Mutating a nanobody against an AlpA family transcriptional regulator

The target was an AlpA family transcriptional regulator from Zoogloeaceae, with this sequence: MAGNAEIACPPPQHPHQTPRPERFIRVGEVSSMVGLGKTTIYKYVSTNAFPAPVAIGGNRVAWLESEVLNWMRERVAARQS

The starting nanobody, numbered sequentially along its chain like the target, was: QVQLVESGGGLVQPGGRLRLSCAASGFTSSILLMQWYRQSPGTERELVAAIIIADGDTDYGDSVKGRFTISRDNAKTTVYLEMNSLKPEDTATYYCSALLRGAEYWGRGTQVTVSS

The predicted pose of the binder on its target:
Amino acid sequence: MAGNAEIACPPPQHPHQTPRPERFIRVGEVSSMVGLGKTTIYKYVSTNAFPAPVAIGGNRVAWLESEVLNWMRERVAARQS
Amino acid sequence: QVQLVESGGGLVQPGGRLRLSCAASGFTSSILLMQWYRQSPGTERELVAAIIIADGDTDYGDSVKGRFTISRDNAKTTVYLEMNSLKPEDTATYYCSALLRGAEYWGRGTQVTVSS
Repeated sequence: MAGNAEIACPPPQHPHQTPRPERFIRVGEVSSMVGLGKTTIYKYVSTNAFPAPVAIGGNRVAWLESEVLNWMRERVAARQS
Repeated sequence: QVQLVESGGGLVQPGGRLRLSCAASGFTSSILLMQWYRQSPGTERELVAAIIIADGDTDYGDSVKGRFTISRDNAKTTVYLEMNSLKPEDTATYYCSALLRGAEYWGRGTQVTVSS
């Protein structure tokens, strides 16, 4: 007589789902990831249609990769079918 | 109160050079990007060059790559367009724009005419 108790498997408790470290990425890599030109990215930032970059020193700016990925997921979720 | 003022346009022979300036004043928040656009009569505006003010990264329209250079001054309130090897097809009104978070501003334009 086998025990058939269903074990409540803990859900994956990793909101990031992988041990991938966070990355700051420059506008060139952002452009490659999202398929938009650099100037279009900044135009979207200026209209609040894209995540704003953060200062990383020496007057340089970068984006947090996870925020760019989230923006991409939100665009997919908002498409009309 | 916010102003973008272009200068440096004029008449030049093919193969010549010009330097355009765009001075920004009256801005109370940081400018993210400054751009040069151009427009000839009967055509749509065309992106010429862009510079990210904070770090100096640049982008160019295909028709001007290798001939034009965008740059900024140390105070980051003026951008320049160095135009070399000018051709008759570069004849246009050149406009400066400044992009901020939530806003875009344009200058009145400066005329560049390349003609023999």

Every structure and outcome here came from computation, and no binding was measured.

The first variant changed the nanobody's Gln35 to Lys in CDR1 and Ile52 to Leu in CDR2. Predicted binding was weaker. Neither the starting design nor the variant could be placed reliably on the target, so no contacts explained the loss.

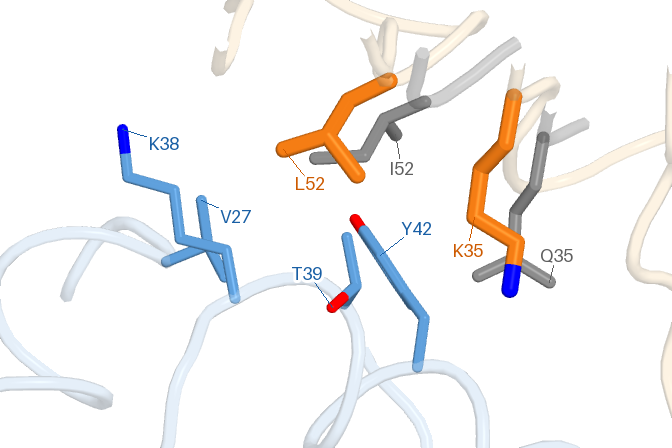
Gln35 to Lys and Ile52 to Leu near target Val27, Lys38, Thr39 and Tyr42, with old side chains gray, new ones orange and target residues blue. Each close-up shows one of several predicted models, with close polar atoms joined by dashes; only those that persist from model to model count as bonds in the text.

Changing Ala54 to Val in CDR2 left predicted binding about the same. The side chain became larger and branched, but the binding position remained uncertain.

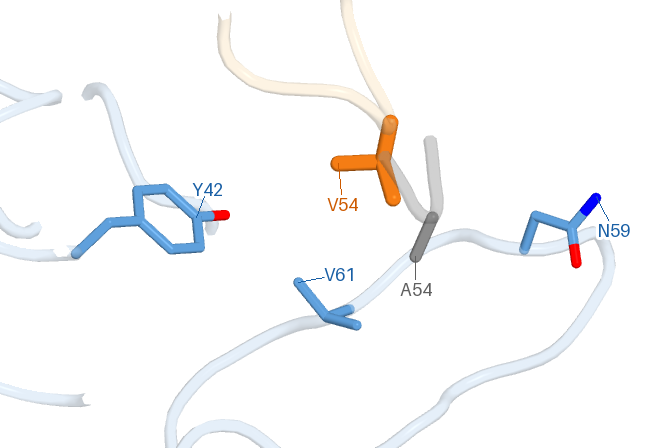
Ala54 to Val, with target Tyr42, Asn59 and Val61.

Ala54 to Pro, paired with Thr58 to Ala in the same loop, also made no real difference to predicted binding. Proline restricts the backbone and alanine lacks threonine's hydroxyl, but no defined pose emerged.

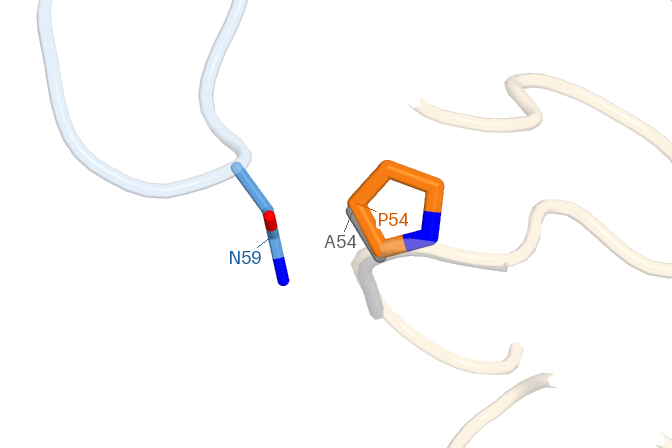
Ala54 to Pro near target Asn59, with the old binder overlaid on the new pose.

With Asp57 to Leu in CDR2, predicted binding was weaker. The loop may have needed the negative charge, though there was no dependable model to show why.

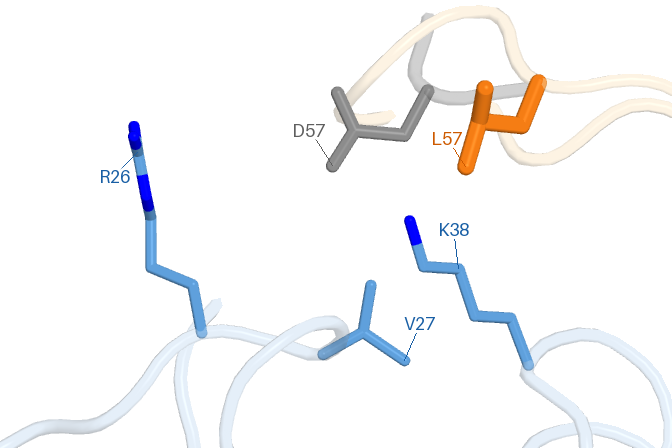
Asp57 to Leu, with target Arg26, Val27 and Lys38.

In CDR3, Ala103 to Thr left predicted binding essentially unchanged. The added bulk and hydroxyl did not settle the nanobody on a site.

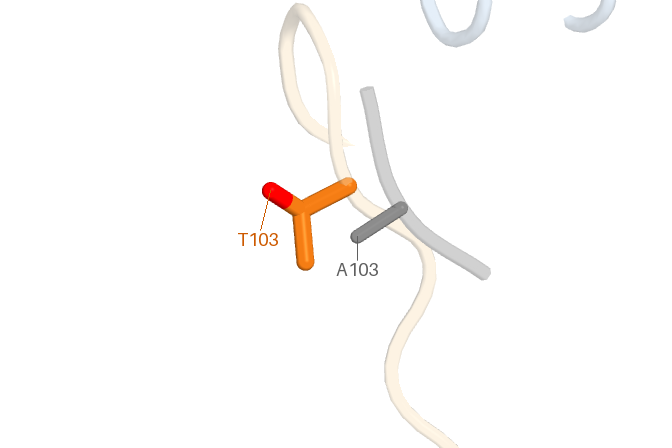
Ala103 to Thr, with no target residue close enough to draw.

Next door, Gly102 to Ser gave similar predicted binding to the starting design. The pose was still unresolved, so this said little about what the position would tolerate at an interface.

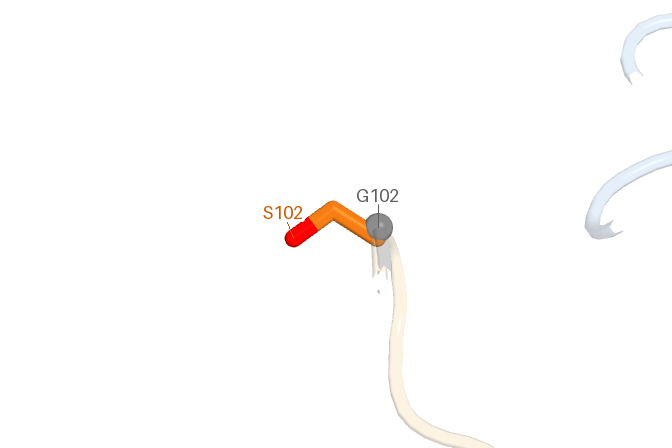
Gly102 to Ser, with the old binder overlaid on the new pose and no target residue close enough to draw.

Combining Leu33 to Phe in CDR1 with Asp59 to Ser in CDR2 weakened predicted binding. Without a trustworthy pose, the effect of adding an aromatic ring could not be separated from that of removing a charge.

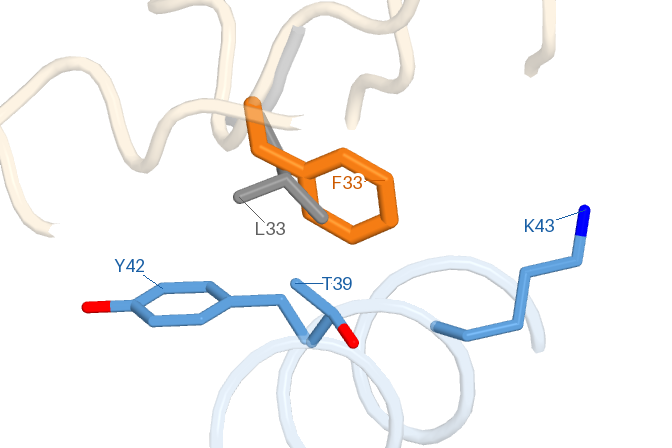
Leu33 to Phe, with target Thr39, Tyr42 and Lys43.

The next variant changed Leu33 to Met and Ala54 to Glu. Predicted binding was far stronger, and the nanobody now adopted a well-defined pose. Its Met33 lay against Thr39 and Tyr42 on a target helix, a surface that a flexible, unbranched side chain could plausibly follow. Its Glu54 formed a salt bridge with target Arg26 and rested against target Arg60, placing a negative charge among positive ones. The mutations arrived together, so this variant could not divide the credit. Both were kept in what became the best design so far.

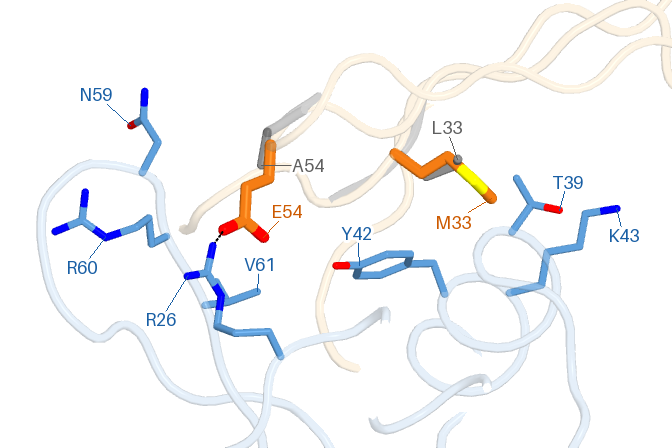
Leu33 to Met and Ala54 to Glu, with target Arg26, Thr39, Tyr42 and Arg60 among those drawn and the old binder overlaid on the new pose.

On that design, Glu54 to Leu made predicted binding weaker. The Arg26 salt bridge and the Arg60 contact disappeared, and leucine only grazed target Asn59 and Val61. Other contacts shifted too. The nanobody's Leu32 moved from target Tyr42 and Pro53 to Ser46, and its Ile52 lost target Lys38. New hydrogen bonds, from nanobody Arg101 to target Asn48 and between the backbones of nanobody Gly102 and target Ser46, evidently did not compensate.

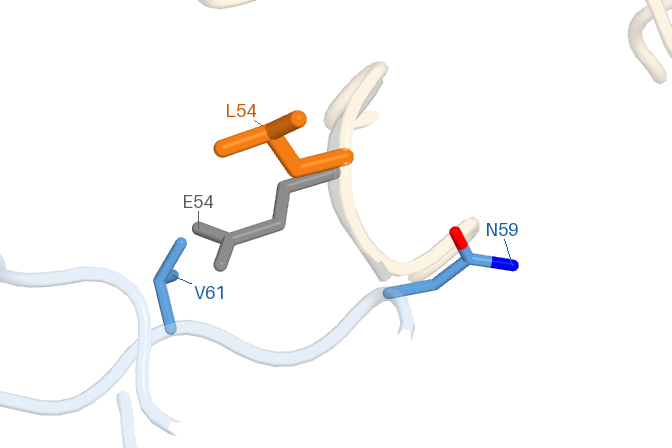
Glu54 to Leu near target Asn59 and Val61, with the old binder overlaid on the new pose.

Predicted binding was weaker when Ile52 to Phe was combined with Gly102 to Ser, and the pose became uncertain again. In the best design so far, Ile52 sat against target Lys38, Thr39 and Tyr42, while Gly102 made a backbone hydrogen bond with target Val45. A ring might have crowded the first site, or serine might have disturbed the backbone at the second. Serine's earlier neutral result came from a design with no settled pose, so it did not decide the matter.

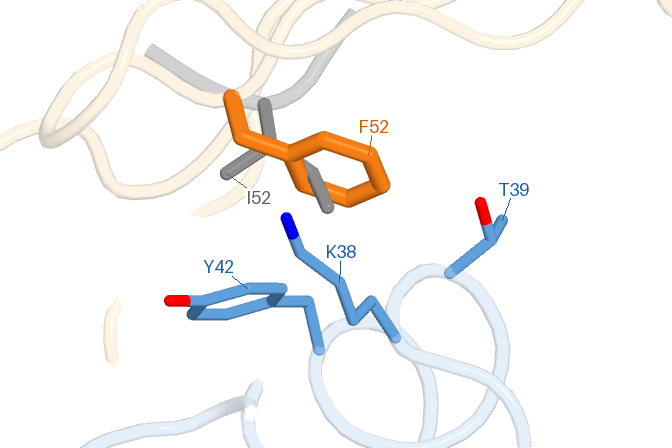
Ile52 to Phe, with target Lys38, Thr39 and Tyr42.

Glu54 to Val also gave weaker predicted binding. Valine merely brushed target Tyr42 and Asn59, in place of glutamate's contacts with Arg26 and Arg60. Since leucine and valine both fell short, nonpolar bulk seemed a poor substitute for the charge.

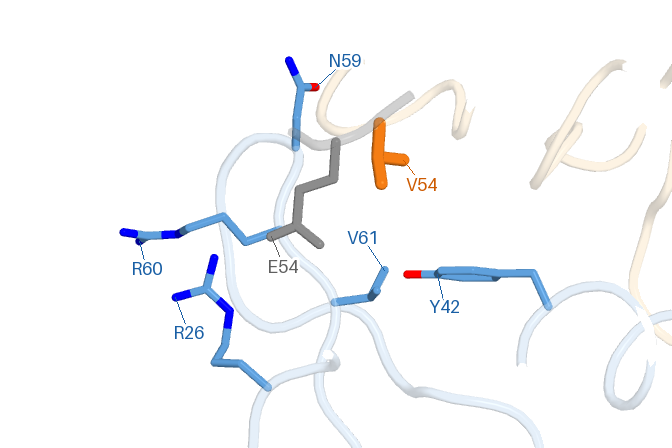
Glu54 to Val, with target Arg26, Tyr42, Asn59, Arg60 and Val61.

A CDR3 variant carrying Leu99 to Trp and Glu104 to Asp had far weaker predicted binding and no reliable pose. Leu99 had nestled against target Lys43 and Ser46, whereas Glu104 had only skimmed Ser46. Crowding by the large tryptophan was a plausible cause, but neither mutation was tried alone.

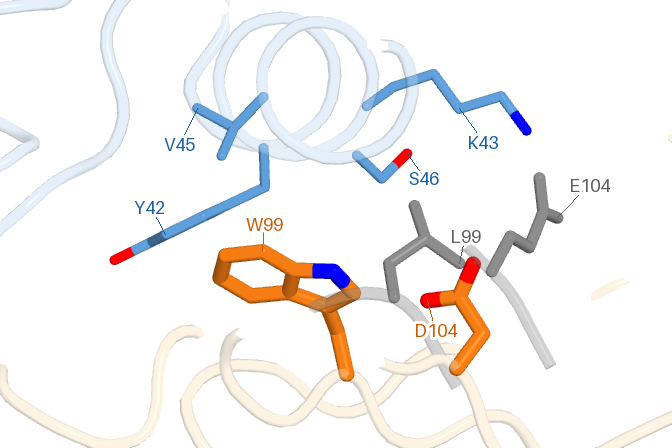
Leu99 to Trp and Glu104 to Asp, with target Tyr42, Lys43, Val45 and Ser46.

Glu54 to Pro weakened predicted binding and left the nanobody's placement in doubt. Proline could not form the salt bridge with target Arg26, and may also have strained CDR2. Every uncharged replacement had now fared worse than glutamate, suggesting that its charge helped hold the pose.

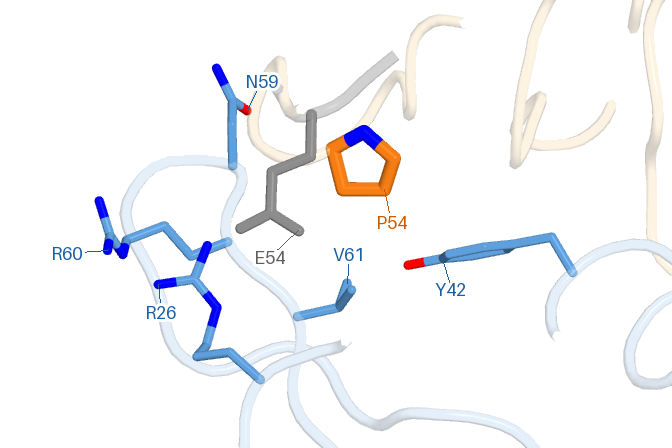
Glu54 to Pro, with target Arg26, Tyr42, Asn59, Arg60 and Val61.

With Ser30 to Arg in CDR1, predicted binding was stronger. Serine had made no consistent contact with the target. Arginine hydrogen bonded to the backbone of the target's loop residues Gly58 and Asn59, and lay along Asn59 and Val61. Its length and hydrogen bond donors probably let it use a surface beyond serine's reach. Arg30 joined Met33 and Glu54 in the best design so far.

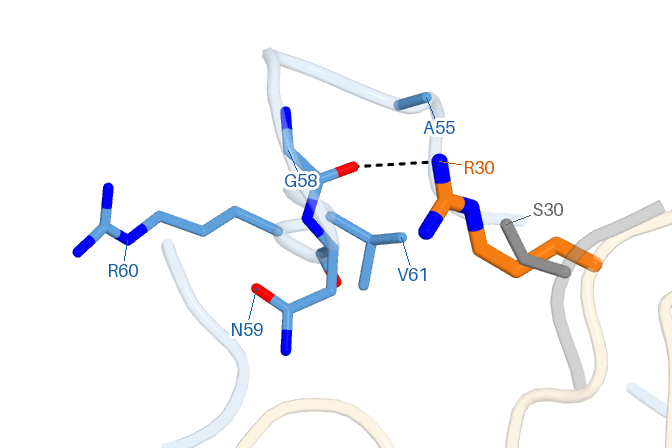
Ser30 to Arg, with target Ala55, Gly58, Asn59, Arg60 and Val61.

Shortening Ile52 to Val led to weaker predicted binding. Valine still touched target Tyr42 but no longer reached Lys38 or Thr39, and nanobody Arg30 lost its hydrogen bond to target Gly58. Isoleucine's extra carbon apparently helped fill the space against the helix. The leucine and phenylalanine variants were consistent with a preference for isoleucine, though each had carried a second mutation.

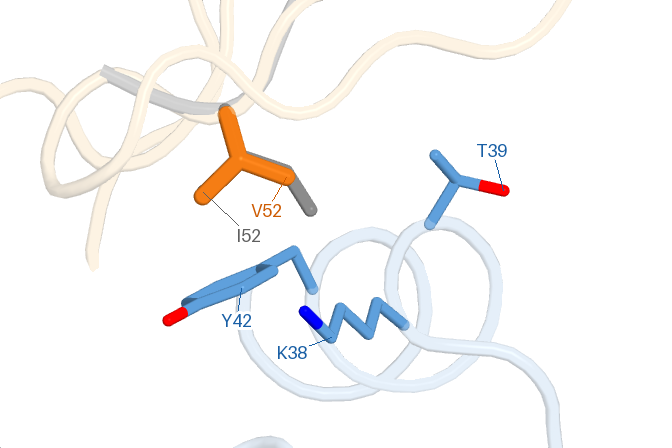
Ile52 to Val, with target Lys38, Thr39 and Tyr42.

Leu32 to Phe in CDR1, together with Asp55 to Asn in CDR2, left predicted binding about level. Phenylalanine kept leucine's contacts with target Tyr42 and Pro53 and added Val45. Asparagine gave up the salt bridge to target Lys38 and made only glancing contact with Val27. Elsewhere, nanobody Gly102 gained a backbone hydrogen bond with target Ser46, while Arg30 lost its bond to target Gly58. Gains and losses may have cancelled, and neither mutation was kept.

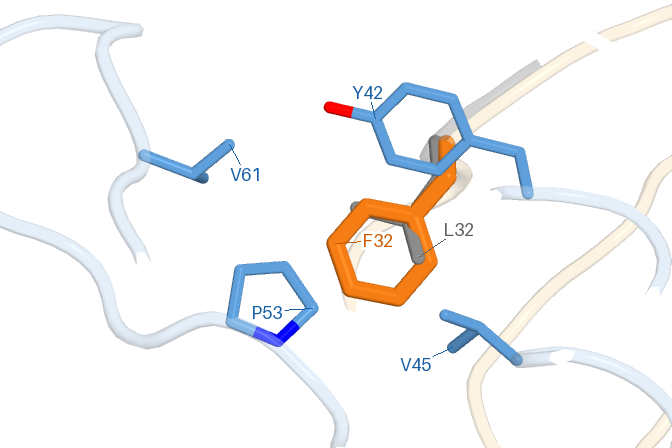
Leu32 to Phe, with target Tyr42, Val45, Pro53 and Val61.

Changing Arg101 to Val in CDR3 made predicted binding stronger. Arginine had leaned on target Ala52, and valine contacted both Ala52 and Val45. A compact hydrophobic side chain probably suited this nonpolar patch better than a long, charged one. The gain came although nanobody Arg30 again lost its bond to target Gly58, suggesting that this bond was dispensable. Val101 was carried into the best design so far.

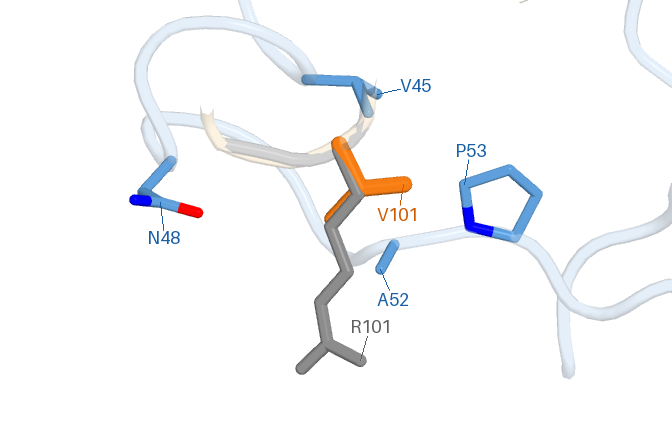
Arg101 to Val, with target Val45, Asn48, Ala52 and Pro53.

Ile53 to Met in CDR2 had no appreciable effect on predicted binding. Although the position lay between the nanobody's Ile52 and Glu54, neither side chain there made lasting contact with the target. Isoleucine stayed.

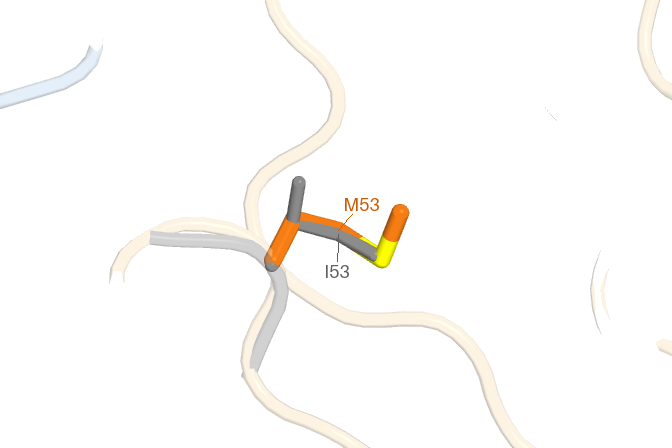
Ile53 to Met, with no target residue close enough to draw.

With Leu32 to Ile, predicted binding was far weaker. In the best design so far, leucine touched target Tyr42, Val45 and Pro53, and isoleucine lost Pro53. Branching closer to the backbone may have spoiled the fit, which would agree with phenylalanine having kept that contact. Still, the lost contact hardly explained so large a drop.

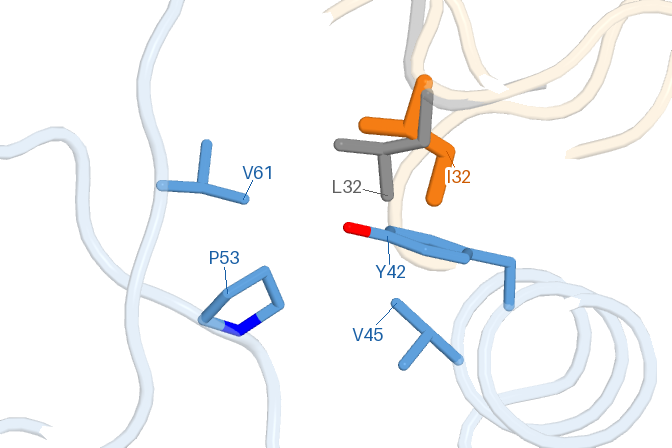
Leu32 to Ile, with target Tyr42, Val45, Pro53 and Val61.

The best design overall carried Ser30 to Arg, Leu33 to Met, Ala54 to Glu and Arg101 to Val. It had a confidently modelled interface and far stronger predicted binding than the starting design. Its sequence was: QVQLVESGGGLVQPGGRLRLSCAASGFTSRILMMQWYRQSPGTERELVAAIIIEDGDTDYGDSVKGRFTISRDNAKTTVYLEMNSLKPEDTATYYCSALLVGAEYWGRGTQVTVSS

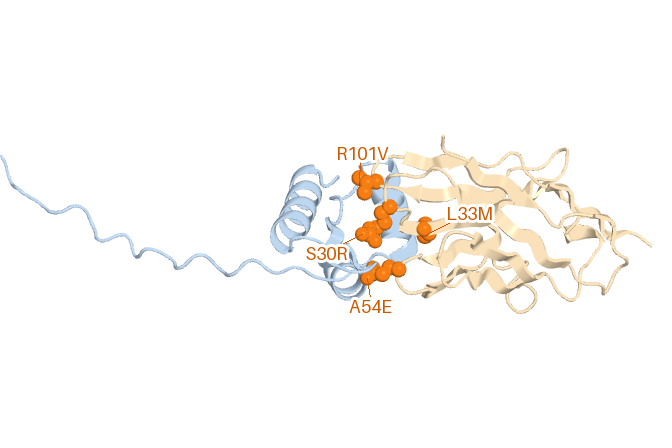
The final complex, with the target pale blue, the nanobody pale orange and the side chains that differ from the start as orange spheres.

Against this target, the predictions favored closely fitted hydrophobic side chains around the helix bearing Tyr42. On the nanobody, Leu32 covered target Tyr42, Val45 and Pro53, Met33 and Ile52 shared Thr39 and Tyr42, Leu99 met Lys43 and Ser46, and Val101 covered Val45 and Ala52. The backbones of nanobody Gly102 and Ala103 added hydrogen bonds to target Val45 and Ser46.

Beside that core, the predictions favored an acidic CDR2, most clearly Glu54 opposite target Arg26. In the final model, nanobody Asp55 and Asp57 also paired with target Lys38, and Asp59 hydrogen bonded to Thr39, although their individual contributions were less certain. At nanobody position 30, the long side chain of arginine was preferred to serine, reaching target Val61 and the backbone of Asn59.

The choices to avoid, as predicted, were uncharged residues at nanobody position 54, isoleucine at 32, the shorter valine at 52 and arginine in place of valine at 101. Large aromatic residues at 33, 52 and 99 also warranted caution, though each had appeared only alongside another mutation.